# Nanobody mutations at the interface with ribosomal protein bS6

The target is small ribosomal subunit protein bS6 from unclassified Caldilineaceae.

Target sequence: MGRVQTRGRSGGLMSADTRTYELVYVLPPELRDLELENAHQEVLQVIDRNDGKIVFENSWGIRKLAYPIDKKTEGHYTMLHIDLDPSKVVDVERLLNLSENVMRYLIIRDPVA

Starting nanobody sequence: DVQLVESGGGSVQAGGSLRLSCAASGKPISEFLMGWFRQAPGKEREGVAAGVAFLGLTYYADSVKGRFTVSLDNAENTVYLQMNSLKPEDTALYYCAAYDVGEHGFVHLDDPDYWGQGTQVTVSS

In silico complex, binder last:
């Protein structure tokens, strides 16, 4: 019984395992009403386009930045918990870096309370 | 080269306070998520608290929430853990850890880029 093949998953292997991430992003403080909602939806579409699922969303409102970004000292903070394939994190990062309204973001894998 | 040096550990009676320091060198702490971990004998290492300098955010384990406070001092390139109302179950070796969050903005909490050597905290009843 010399088997050779317990080497991981075979045939049809995918990096489709999803993991839960915490994403915090900061939008410019001057965005209001519709402009703020549109900027928020743009971020959600980045997640959806990469087959991510929003598990939890919390608006933290206006908060001060530790350092000014483009002379802004505060911004609209939003926290999401998302289920996302780890292989898509790079694509999400790339799209967030290209987003004109995202001042800063942080993605944390395996968030712990 | 990034190095993290913890200090401030020691022995204290239950109900007491200690303040741990973690001095970083090599890079500004503004480029890191800074974390505190602890490991008691015979137990797995656990996250205690974290601070994200560039976002002004702090995170705490439920077991220490309300008793411990993380603060960051960019001028001294140092992160602190103020531990109040200490209990015997807080006895552990405490480690400072850093995650380089530069341009990528992604952190895996189980895989810090840098670790300190640890400082012992002992809480007697």

All structures and binding effects described here, however plausible, are computed rather than measured.

## CDR2 and CDR3 against the target's strands

The first mutant of the binder is Y59L/G105Y. In CDR2, Y59 hydrogen-bonds to target E22 and rests against target I108, while G105 in CDR3 pairs its backbone with that of target I107. Predicted affinity falls relative to the starting design, which remains the incumbent. No reliable complex emerges, so either the lost hydroxyl or the bulk replacing glycine could be responsible.

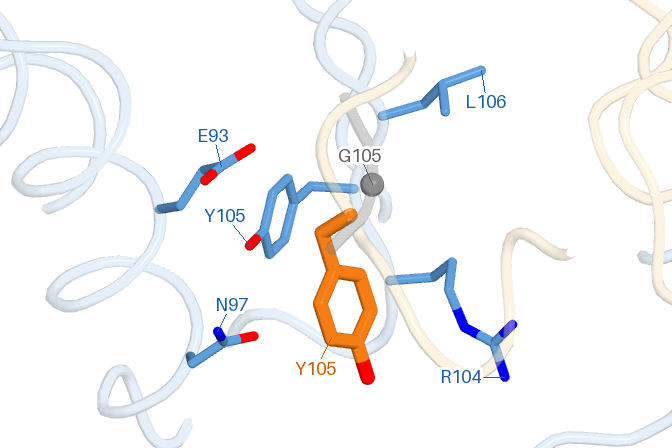
G105Y beside target E93, R104 and Y105, with the old side chain gray, the new one orange and target residues blue. The close-ups each come from a single predicted structure, whose polar contacts are dashed; the text counts only contacts that most of the models share.

V52L/L55F enlarges two CDR2 residues that touch target L106, with L55 also contacting target Y77 and R104. Predicted binding is about the same. L52 keeps its partner, and F55 additionally reaches target V24, V26 and Y105. The backbone hydrogen bond to target Y77 disappears, as does the contact of binder Y59 with target I108, so gains and losses may cancel.

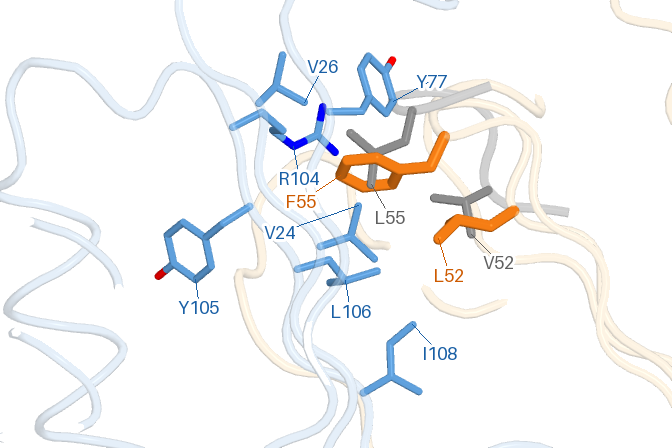
V52L/L55F with target V24, V26, Y77 and L106.

F54A/Y59M removes the rings lying against target R104 and E22, respectively. This mutant is less likely to bind, by the model, and cannot be placed with confidence. The loss of aromatic packing at either position is a possible cause.

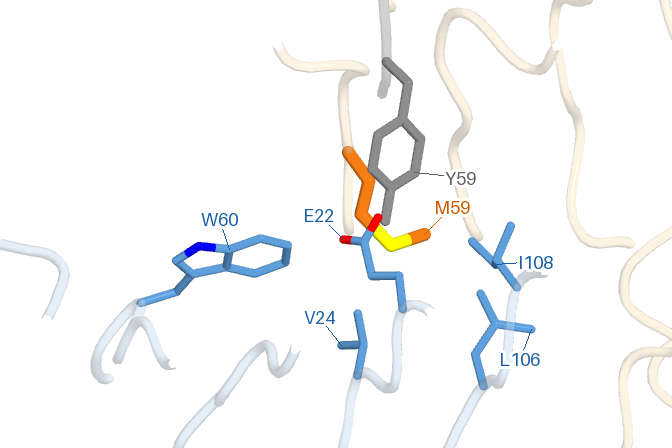
Y59M near target E22, W60 and I108.

L55V/Y59L shortens the leucine beside target Y77 and L106 and replaces the tyrosine bonded to target E22. It comes out behind in the prediction, with no dependable binding orientation. Replacement of Y59 is common to the three setbacks so far, which suggests that the tyrosine matters, although none isolates it.

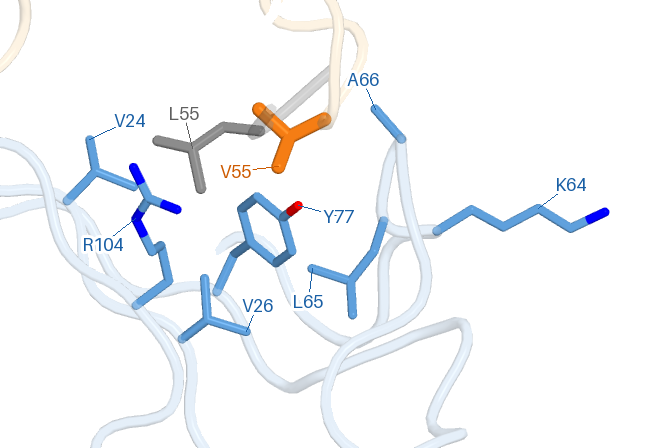
L55V laid onto the earlier design's pose, near target V24, V26, Y77 and R104.

In F106L/D110E, the binder's original F106 sits among target Y21, V89, I107 and R109, while its D110 has no lasting partner. Predicted affinity holds level, and the starting design is kept. The leucine gives up target Y21 and R109 but gains a backbone hydrogen bond to target E93, perhaps in compensation. The glutamate only grazes target D110.

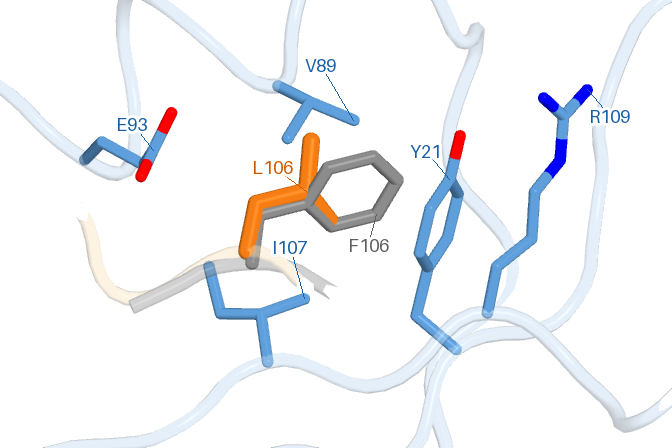
F106L among target Y21, V89, E93, I107 and R109.

## Loop contacts around target R104 to I108

L33I/L109F alters binder L33 in CDR1, which brushes target L106 and I108, and binder L109, which leans on target I108. The pair is predicted to strengthen binding and becomes the incumbent. The nanobody shifts: its L55 reaches target V24 and its H104 pairs backbones with target Y105, while contacts such as the bond from binder G105 to target I107 are lost. Neither new side chain engages the target firmly, so the benefit may be indirect.

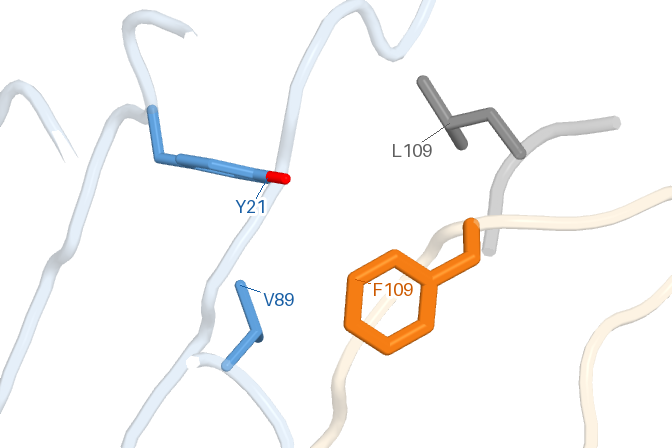
L109F near target Y21 and V89, with the old binder laid onto the new pose.

F54M/F106Y changes the ring against target R104 and the phenylalanine that now touches target L106 and pairs backbones with target Y105 and I107. The prediction shows little difference, and neither mutation is retained. M54 still meets target R104, and in a shifted pose Y106 settles against target Y21, V89 and I107. Binder V107 gains backbone bonds as H104 loses its pairing, possibly an even trade.

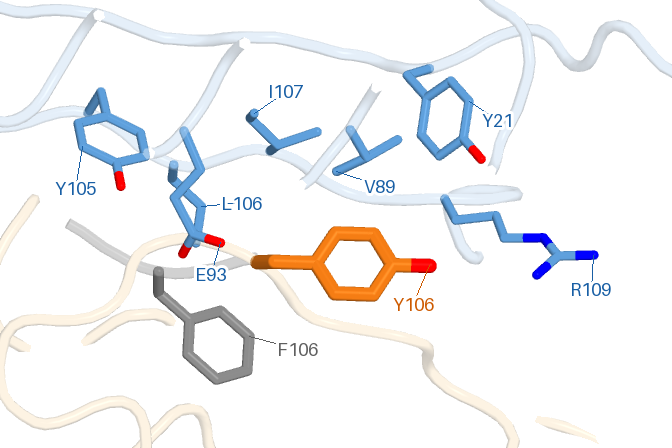
F106Y with target Y21, V89, Y105 and I107.

V101I/E103R concerns two binder residues near target R104: V101 skims it, and E103 hydrogen-bonds to it through the backbone. The mutant is expected to be a weaker binder. I101 finds no stable contact, R103 hardly reaches target R104, and framework N74 loses its hydrogen bond to target Y67. Placing a positive charge beside the target's arginine may contribute.

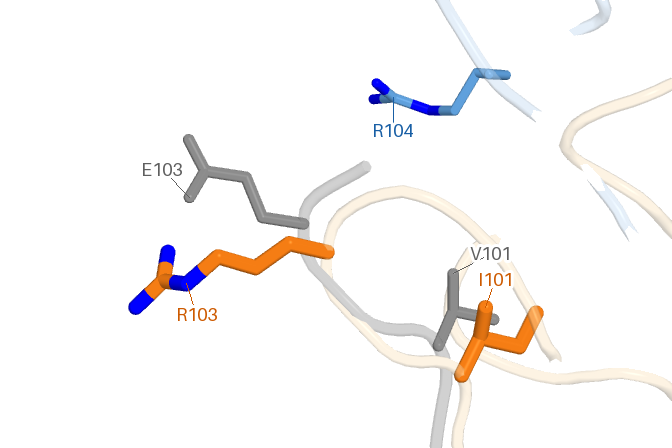
V101I/E103R beside target R104.

A53M/L57M puts methionines at binder A53, which lightly touches target A66 and Y67, and L57, which lies against target V24 and W60. Predicted affinity drops. With no trustworthy complex to inspect, crowding at position 53 and poorer packing at 57 both remain conjectures.

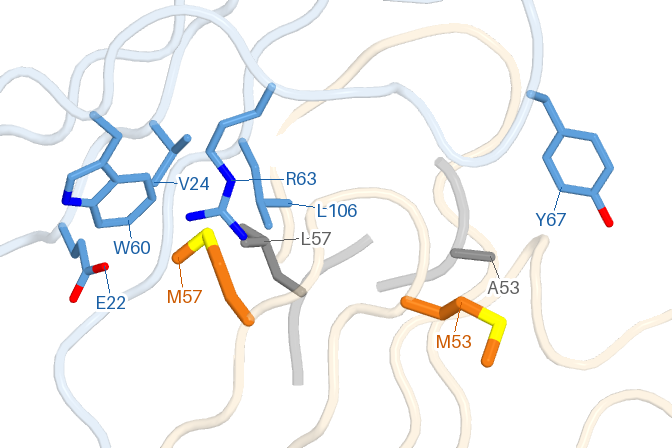
A53M/L57M near target V24, W60, R63 and Y67.

I33D/G105L replaces binder residues in marginal contact with target L106 and Y105, respectively. It comes out far behind in the prediction and lacks a convincing pose. Those faint contacts do not explain so large a loss, though an aspartate at a normally inward-facing position, or leucine in place of a flexible glycine, could distort the loops.

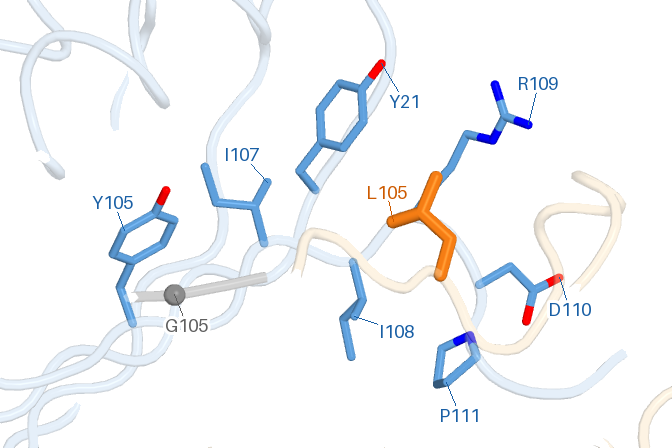
G105L laid onto the earlier design's pose, near target Y21, Y105 and I107.

Y59G/F106D removes the tyrosine contacting target E22, L106, I108 and P111, together with the ring against target L106. By the model, this mutant is much less likely to bind. Its placement is uncertain, plausibly because both CDR2 and CDR3 lose an aromatic anchor.

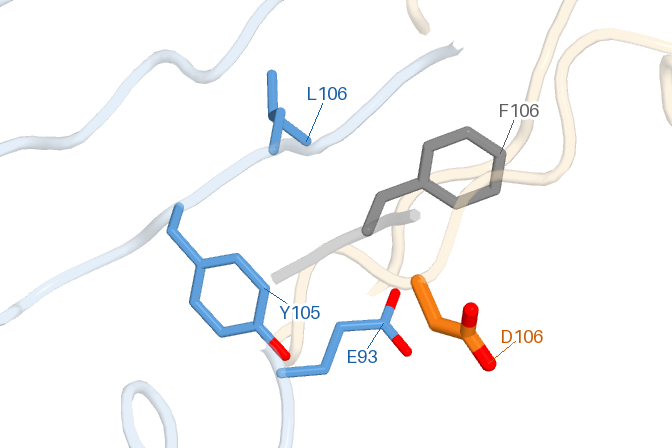
F106D near target E93, Y105 and L106.

## CDR3 along the target's last strand

G105F changes only the binder glycine that grazes target Y105, and it is predicted to weaken binding. The new ring contacts target R104 and Y105, but binder H104 loses its backbone pairing, and binder S30 and N74 no longer rest on target Y67. As the tyrosine and leucine mutants also hint, a large side chain here may disturb how the loop sits.

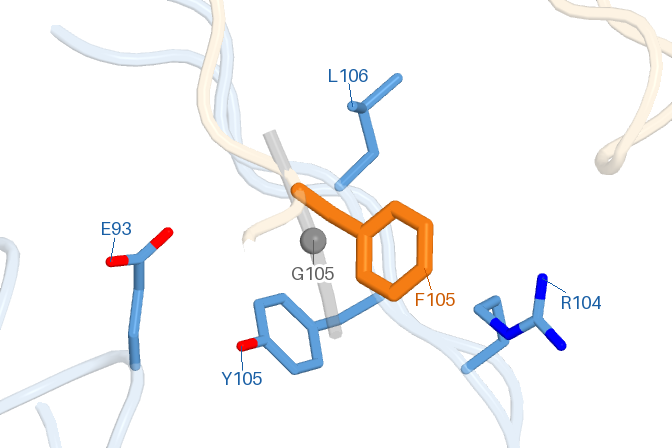
G105F beside target R104 and Y105, with the old binder laid onto the new pose.

H108D replaces a binder histidine that pairs backbones with target I107 and touches target I108. Predicted affinity rises sharply, making this the incumbent. The aspartate forms a salt bridge with target R109, and the pose shifts, bringing binder F54 onto target L106 and binder L55 and E103 onto target R104. The gain belongs to this single mutation, probably because charge pairing and the new fit outweigh repulsion from nearby target D110.

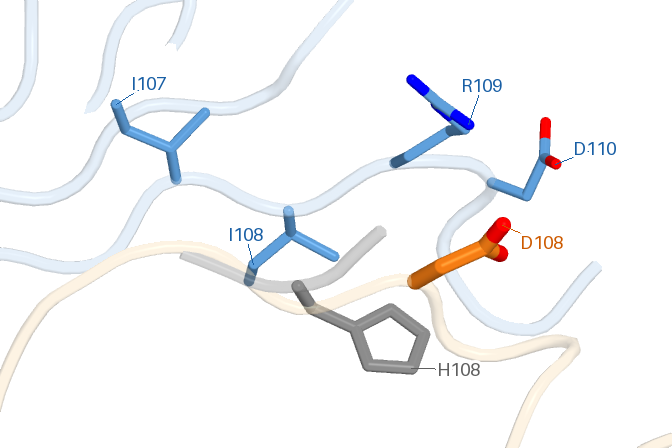
H108D with target I107, I108, R109 and D110.

H104R/F106Y changes the histidine resting on target Y105 and the phenylalanine now surrounded by target Y21, V89, E93, I107 and R109. The mutant comes out ahead in the prediction, and both mutations carry forward. Y106 keeps these neighbours except E93, which now hydrogen-bonds to the backbone of binder G105, while the new arginine only brushes that glutamate. F106Y earlier accompanied no gain, so the benefit may depend on the arginine or on the altered pose.

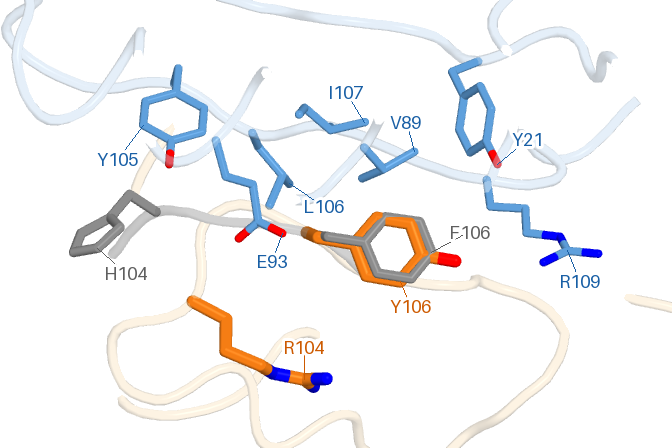
H104R/F106Y near target Y21, V89, E93 and Y105.

Y106F/D108Y restores phenylalanine at the site beside target Y21 and V89 and replaces the aspartate against target R109. The result is expected to be a far weaker binder. The complex rearranges, leaving binder F106 against target E93 and binder Y108 against target G8 and V89, while CDR2 loses some packing. Phenylalanine was tolerated before, so exchanging the small acid for a bulky ring is the likelier cause.

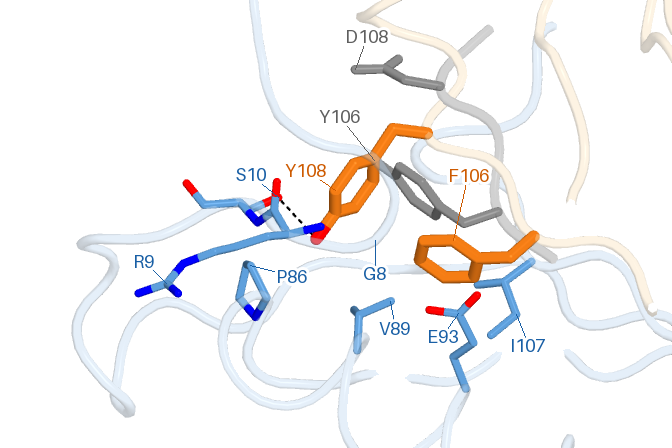
Y106F/D108Y with target G8, V89 and E93.

## CDR1 and CDR2 near target R63 to Y67

In S30N/G56S, the binder's original S30 scarcely reaches target Y67, and the G56 backbone hydrogen-bonds to target R63. Predicted affinity is essentially unchanged, so the incumbent stays. N30 contacts and hydrogen-bonds to target Y67, while S56 keeps the existing bond and adds another to the backbone of target A66. These polar contacts may merely replace bonds to water.

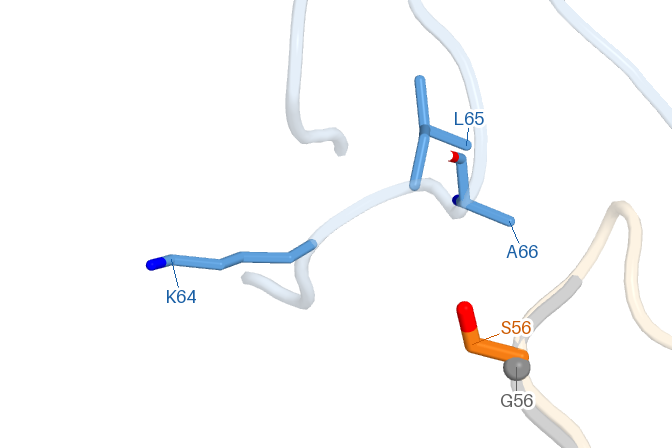
G56S beside target K64, L65 and A66.

## The interface as a whole

The best design carries L33I/H104R/F106Y/H108D/L109F. Its interface is modelled with confidence, and it is predicted to bind far more strongly than the starting nanobody.

Final sequence: DVQLVESGGGSVQAGGSLRLSCAASGKPISEFIMGWFRQAPGKEREGVAAGVAFLGLTYYADSVKGRFTVSLDNAENTVYLQMNSLKPEDTALYYCAAYDVGERGYVDFDDPDYWGQGTQVTVSS

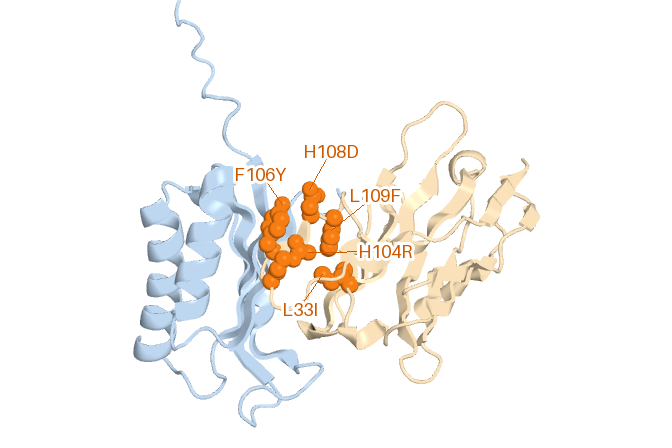
The final complex, with the target pale blue, the binder pale orange and side chains that differ from the start as orange spheres.

The predictions favor a hydrophobic CDR2, with binder V52, F54, L55 and L57 covering target V24, W60, Y77, R104 and L106. They also favor keeping binder Y59, which bonds to target E22. Every mutant lacking it falls behind, although each carries a second mutation.

In CDR3, the favored arrangement pairs the backbones of binder G105, V107 and F109 with target I107 and R109. Binder position 106 suits an aromatic or other hydrophobic side chain against target Y21 and V89, and F109 ultimately lies on target I108, P111 and V112. The clearest preference is for aspartate at binder position 108 beside target R109, although the final model shows them in contact without a definite salt bridge.

The predictions argue against bulk at binder position 105 and, less certainly because the mutations are paired, against tyrosine at 108, aspartate at 33 or 106, and arginine at 103. Added contacts alone, whether from larger CDR2 residues or from hydrogen bonds near target Y67, do not ensure higher predicted affinity.